Designing a minibinder against TsaE

How can a helical protein cover a patch of hydrophobic side chains while satisfying the charges and backbone groups around it? That is the problem posed by this site on TsaE, a tRNA threonylcarbamoyladenosine biosynthesis protein from the Bacteroidota/Chlorobiota group. All structures and binding changes here are computational predictions rather than observations.

Target: MTSLRSHSAEETMRFGNTFALSLKRGDVVAFIGELGSGKTHFISGVCAGLGAHGHISSPTFTIINEYPADGFSVVHIDLYRIVSRADFAELGIGEYFNDRSICLIEWGERIIDYLPDEYVKVKLTYGAEDSERLITIDQVLRESKKASGVVA

Starting binder: MPKGRKMTKKEKKKAAELVGRIYGRNAVLMAMELVNKGEAPDVDAAKRKLERGVDIIFKNNPELKKEYKKKLDKEMEKLRPALEELFRERKAAQ

The predicted pose of the binder on its target:
């Protein structure tokens, strides 16, 4: 677990920019945080650090925005408006979990069951000061996922 | 007398890929944390701390140690401009 303290939107964006250097094609990043916690600033930095082309904004309305980069795509997904499991399945989000994309998923905790076994979790919370944000970064690896015996 | 088995090309590639994933991302994250917490005064100090980690982890495997020091050096030089910006942002916030 990596823990960072940000004192401004600019610093949050700069953390995103540097964090992008830890990413490679095939990575899936789930962002968790309240509205206004800095997810968009952090993701903006990530997109800049990955060399994504175009105007980067949260795809709350379109749900999925895809931006070309050099040799891969940056896929920005915002699940804020998605409330049912059937909607997740029909969106085909898993098709973006491939070695030609880097996926950045806002509200990613809503689809934990659909995430790959290895992903990165970025959590943003308010700190003690108005401009302060606490950012934690975890590398999640789910080693085992087995159905328990249901026959008794 | 018996001696250590020479690693195959496939085994070397697989080992490098595994350590590259673990150490490459961890190097970025650890460097960010070192800068943010003030535990390294500059990029070169952060790099030395991470290099000591490679020495410890791969103490008994000089081939992997050499490979990882090369990967770490390459990654840290890519990181240098971004980490220097983080140092500047931190100093401006003080």
């Amino acid at each position: 677990m990596t823990s960072l303290r940000s004192h401004s939107a600019e610093e949050t964006m700069r953390f995103g920019n540097t964090f992008a250097l830890s990413l490679k094609r095939g990575d899936v990043v789930a962002f968790i945080g309240e509205l206004g916690s800095g997810k968009t600033h952090f993701i903006s930095g990530v997109c800049a650090g990955l060399g994504a082309h175009g105007h980067i904004s949260s795809p709350t309305f379109t749900i999925i925005n895809e931006y070309p980069a050099d040799g891969f795509s940056v896929v920005h997904i915002d699940l804020y408006r998605i409330v049912s499991r059937a909607d997740f399945a029909e969106l085909g989000i898993g098709e973006y979990f491939n070695d030609r994309s880097i996926c950045l998923i806002e509200w990613g905790e809503r689809i934990i069951d659909y995430l790959p076994d290895e992903y990165v979790k970025v959590k943003l919370t308010y700190g003690a000061e108005d401009s302060e944000r606490l950012i934690t970064i975890d590398q999640v690896l789910r080693e085992s996922k087995k159905a328990s015996g249901v026959v008794a | 007398m018996p001696k250590g088995r020479k690693m195959t090309k496939k085994e070397k590639k697989k080992a490098a890929e595994l350590v590259g994933r673990i150490y490459g991302r961890n190097a970025v994250l650890m460097a960010m944390e070192l800068v943010n917490k003030g535990e390294a005064p500059d990029v070169d100090a952060a790099k030395r701390k991470l290099e000591r980690g490679v020495d410890i982890i791969f103490k008994n495997n000089p081939e992997l140690k050499k490979e990882y020091k090369k990967k770490l050096d390459k990654e840290m030089e890519k990181l240098r401009p971004a980490l220097e910006e983080l140092f500047r942002e931190r100093k401006a916030a003080q």

The 94-residue binder initially lays helices 1 and 3 against the target. Each step edits the parent sequence, meaning the best design so far. Edits always name binder residues.

Step 1. What does M7L/A40M/E85R do?

Prediction: It is expected to hurt. Loop positions 7 and 40 make no steady target contact before or after. In helix 3, E85 packs against target R14, whereas R85 puts a positive charge beside it. Repulsion is plausible, though not isolated.

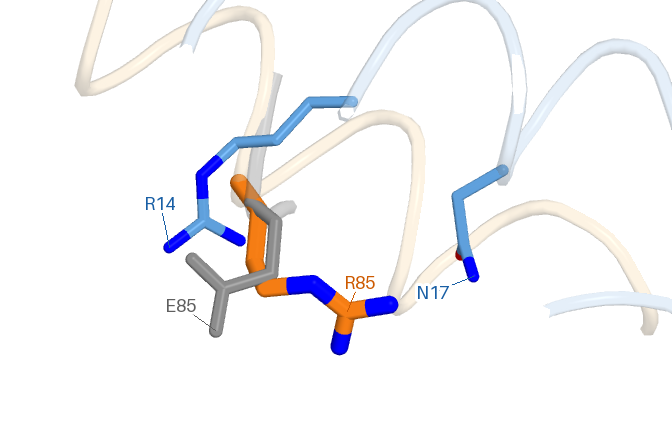
E85R near target R14 and N17, with the old side chain gray, the new one orange and target residues blue. In every panel, a dashed line is a polar contact in that particular model; the discussion ignores those that don't recur across predictions.

Step 2. How does R25H/A82L/L86A fare?

Prediction: The modelled interaction gets much weaker, with no reliable pose. In the parent, helix 1's R25 forms a salt bridge with target D27 and hydrogen-bonds to the target S22 backbone. In helix 3, A82 meets target T18, and L86 covers target R14, F15 and T18. Histidine lacks arginine's reach and dependable charge, but the packing edits may also contribute.

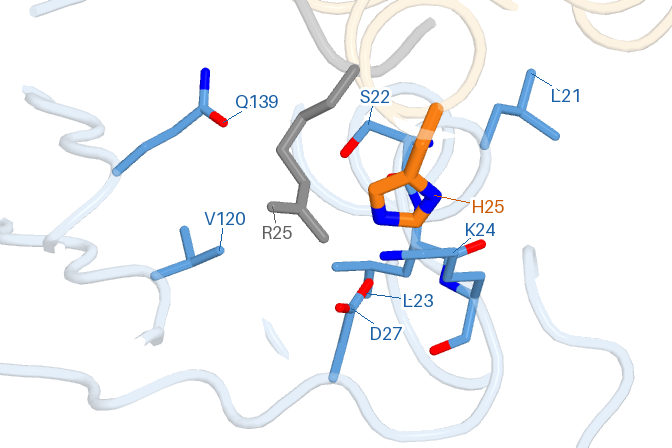
R25H laid onto the parent's pose, near target S22, D27, V120 and Q139.

Step 3. What follows from A93R?

Prediction: The complex is predicted to be stabilized. A93, at the end of helix 3, has no steady contact. Arginine reaches target H7, packing and hydrogen-bonding there, and forms a salt bridge with target E11. Its length and charge probably explain the gain. A93R is carried forward.

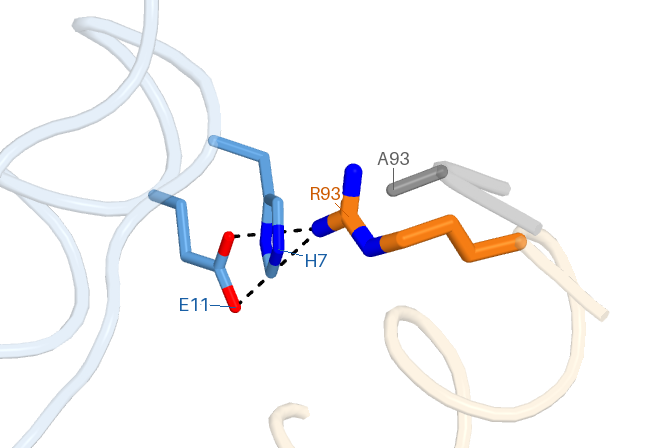
A93R with target H7 and E11.

Step 4. What about E33H?

Prediction: The modelled interaction gets weaker. Histidine keeps this helix 1 position's hydrogen bond to the target S3 backbone but loses its packing on target T2. Binder K37 also now meets target S3 and lies near the like-charged target R5. Either change could account for the cost.

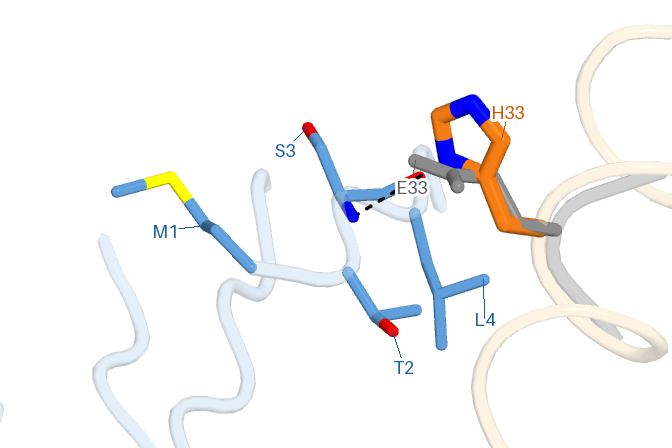
E33H beside target M1, T2, S3 and L4.

Step 5. How does N26T/G53F affect binding?

Prediction: The pair is expected to help. In this parent, helix 1's N26 only grazes target Q139. T26 hydrogen-bonds to it, as does the backbone of binder I22. F53 makes no steady target contact here, though replacing glycine could steady helix 2. Both edits are kept, with the credit unresolved.

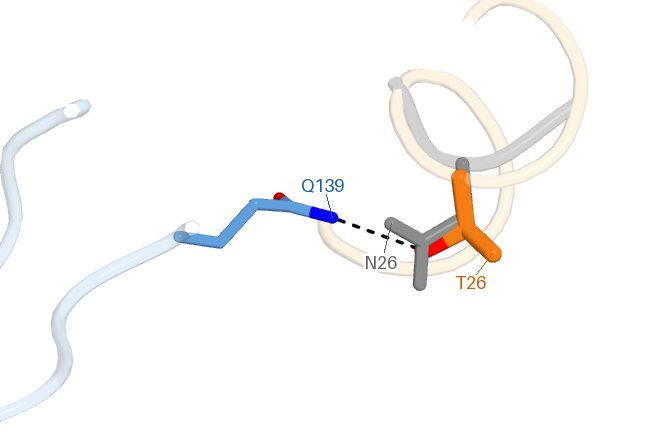
N26T with target Q139.

Step 6. What happens with L18F/I22N/M32V?

Prediction: These helix 1 edits are predicted to destabilize the complex greatly. The pose shifts, F18 extends its packing beyond target L141, and position 22 loses its backbone hydrogen bond to target Q139. V32 keeps M32's contacts with target L4 and F15 but loses target T18 and F19, suggesting that valine is too short for this hydrophobic patch.

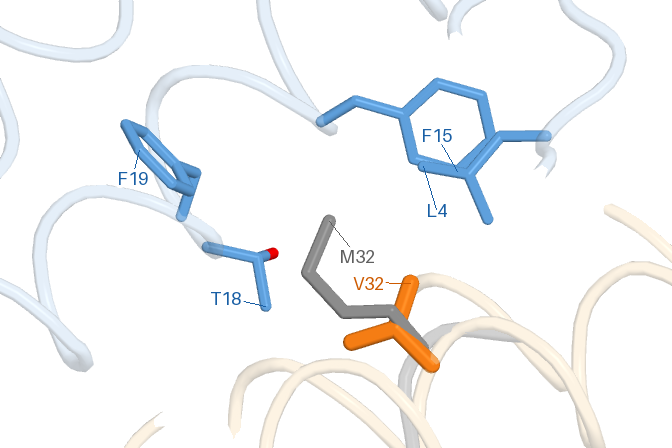
M32V with target L4, F15, T18 and F19.

Step 7. And V43L/A82V/A92R?

Prediction: The modelled interaction gets far weaker. Positions 43 (helix 2) and 92 (helix 3) stay clear of the target. V82 packs on target T18 as alanine did, but binder L86 loses that contact. The branched valine may crowd helix 3, although the contacts hardly explain so large a loss.

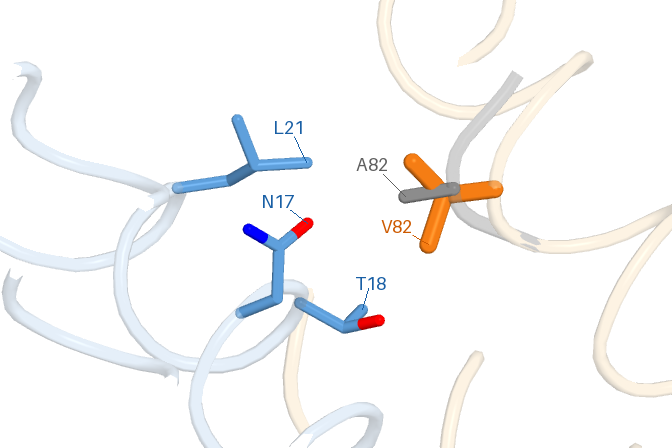
A82V near target N17, T18 and L21.

Step 8. What is the effect of P81E?

Prediction: Essentially no change is expected. Neither side chain at this helix 3 position steadily touches the target, so the new charge has no evident partner. The parent sequence stays.

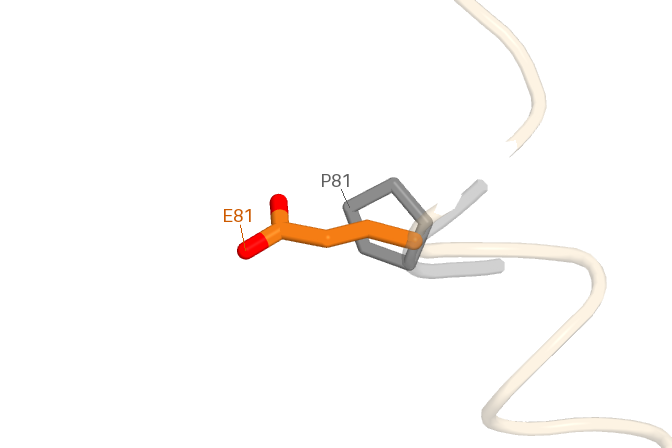
P81E, with no target residue close enough to draw.

Step 9. Where does R21T/R25Q lead?

Prediction: It is expected to hurt badly, and the model finds no dependable pose. The parent's R21 and R25 pair with target E118 and D27, respectively. Shorter, neutral side chains cannot make those salt bridges, which likely explains the loss.

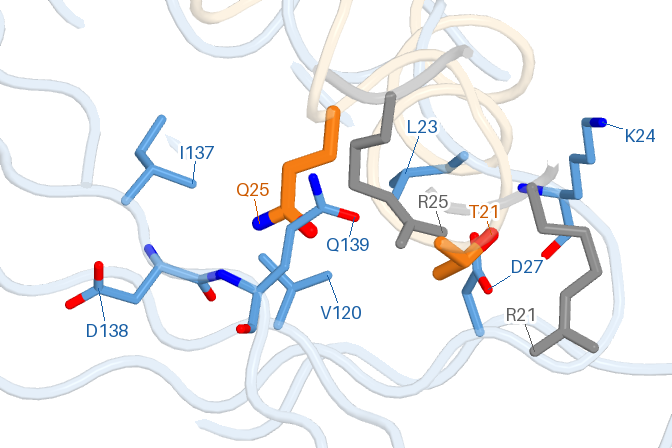
R25Q and R21T laid onto the parent's pose, near target K24, D27, V120 and Q139.

Step 10. What does M32L/L79D/R93Q change?

Prediction: The complex is predicted to be strongly destabilized, leaving its pose uncertain. Branched leucine may fit the patch around target F15 and F19 less well than flexible methionine. Aspartate puts a charge where helix 3's L79 packed on target L21, and glutamine cannot keep R93's salt bridge with target E11. Any of these could matter.

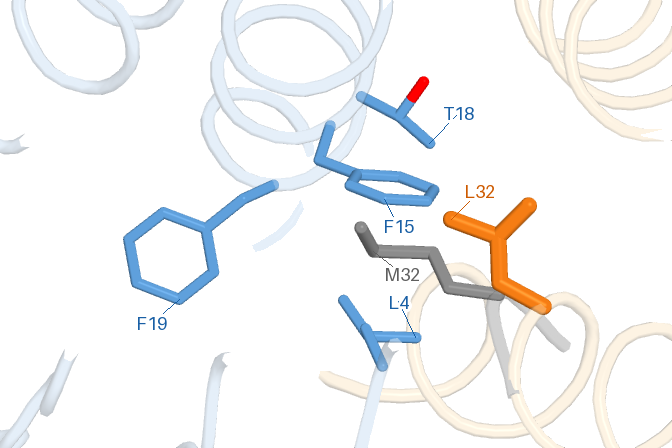
M32L laid onto the parent's pose, with target L4, F15, T18 and F19.

Step 11. How about T26N/N36E/E85K?

Prediction: The modelled interaction weakens sharply. N26 still hydrogen-bonds to target Q139. In helix 1, E36 retains N36's packing and its hydrogen bond to the target R5 backbone, albeit with a charge beside target L4 and F15. K85 gives up E85's salt bridge to target R14. As in step 1, a positive charge there is a suspect.

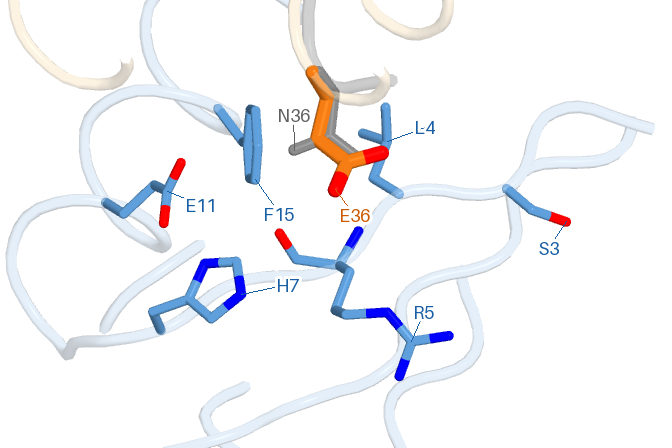
N36E near target L4, R5, E11 and F15.

Step 12. What comes of I22L/T26S/E89N?

Prediction: This set is expected to hurt. Positions 22 and 26 both lose their hydrogen bonds to target Q139. In helix 3, neutral N89 avoids E89's like-charge approach to target E10 but gives up packing on target E11 and a salt bridge with target R14. The lost contacts apparently outweigh the relief.

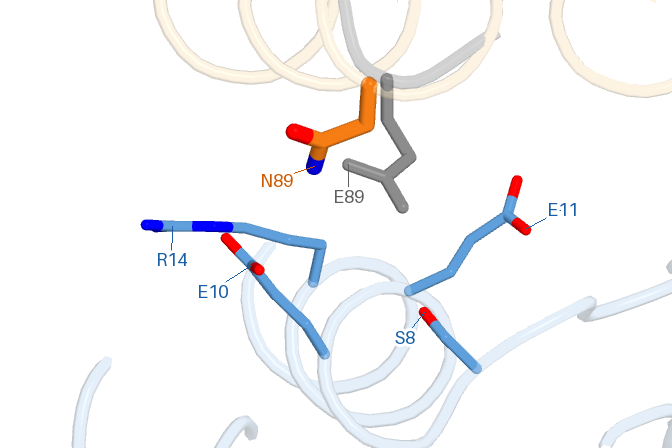
E89N near target S8, E10, E11 and R14.

Step 13. How does L29M/E33A/L86R perform?

Prediction: The modelled interaction gets much weaker, and no pose can be trusted. The parent's L29, in helix 1, nestles against target T2, F19 and I137, where methionine may fit differently. Alanine shortens the side chain that met target T2, and R86 would bring positive charge toward target R14 and F15. Their effects cannot be separated.

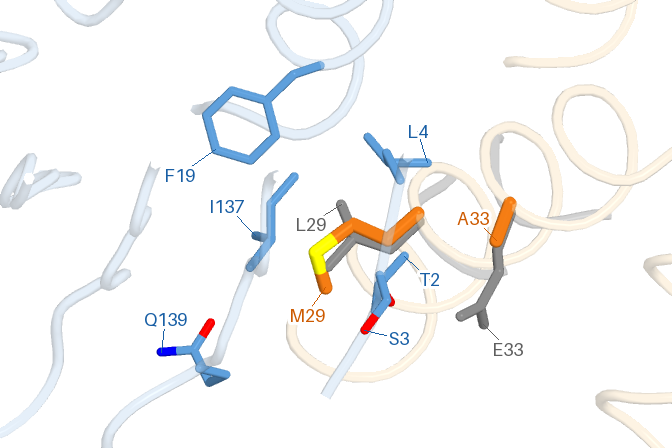
L29M and E33A laid onto the parent's pose, near target T2, S3, F19 and I137.

Step 14. What results from R25K/V28L/L79H?

Prediction: A large destabilization of the complex is predicted. K25 keeps the salt bridge to target D27 but loses arginine's hydrogen bonds and packing around target S22, V120 and Q139. L28 in helix 1 adds contact with target L21, which H79 still touches. Binder I22 and T26 lose their hydrogen bonds to target Q139, and binder M32 leaves target F19. Charge alone seems insufficient at position 25.

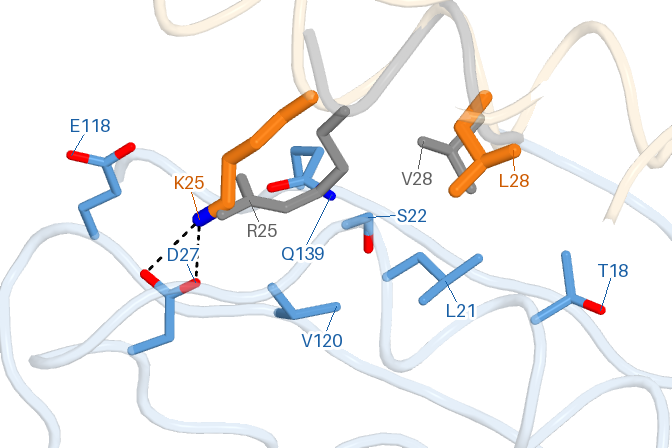
R25K and V28L near target L21, S22, D27, V120 and Q139.

Step 15. What does V35A/K37Q/A46S do?

Prediction: The modelled interaction gets stronger. Positions 35 (helix 1) and 46 (helix 2) make no steady target contact, and Q37, like the lysine before it, only brushes the target near S3. The pose shifts, however: binder K49 gains a salt bridge with target D138 and a hydrogen bond to the target Q139 backbone, while binder L79, A82 and E85 lose their packing. The effect is probably indirect. All three edits are kept.

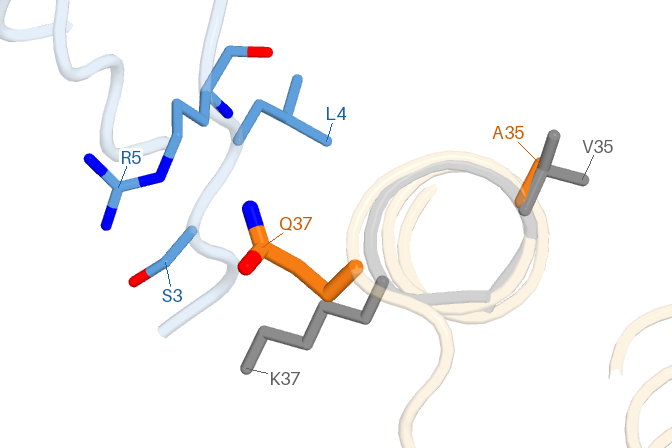
K37Q and V35A near target S3, L4 and R5.

The best design combines N26T/V35A/K37Q/A46S/G53F/A93R. It is predicted to bind far better than the start, with a confidently modelled interface.

Best binder: MPKGRKMTKKEKKKAAELVGRIYGRTAVLMAMELANQGEAPDVDASKRKLERFVDIIFKNNPELKKEYKKKLDKEMEKLRPALEELFRERKARQ

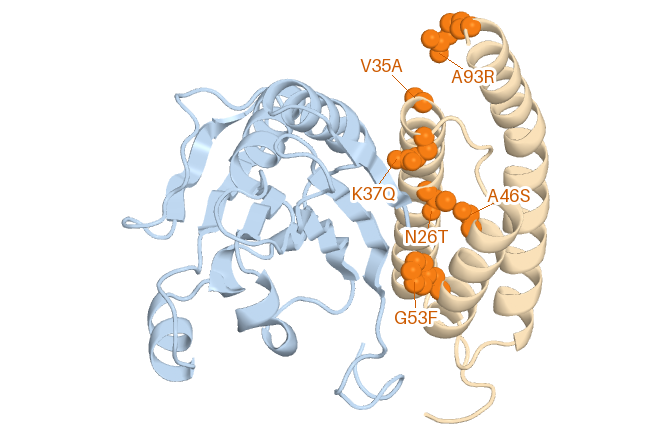
The final complex, with the target pale blue, the binder pale orange and side chains that differ from the start as orange spheres.

What does this target want from a binder? The predictions favor an interface carried by helix 1, though most evidence comes from grouped edits. Hydrophobic L29 and long, flexible M32 cover the patch formed by target L4, F15, F19 and I137. Arginines at 21 and 25 pair with target D27 and E118, with R25 also supplying hydrogen bonds and packing. T26 and the I22 backbone engage target Q139, while polar E33 and N36 bond to the backbone of target S3 and R5.

In the final model, helix 2 adds K49 against target D138 and hydrophobic F53, I56 and I57 against target L141, and the binder's loop residue K59 pairs with target E143. Helix 3 no longer makes steady contact, so the benefit of R93 may depend on the earlier pose.

The predictions argue against histidine at 33 and, less directly, against replacing R25 even with lysine, putting branched side chains at 32, or placing positive charge beside target R14.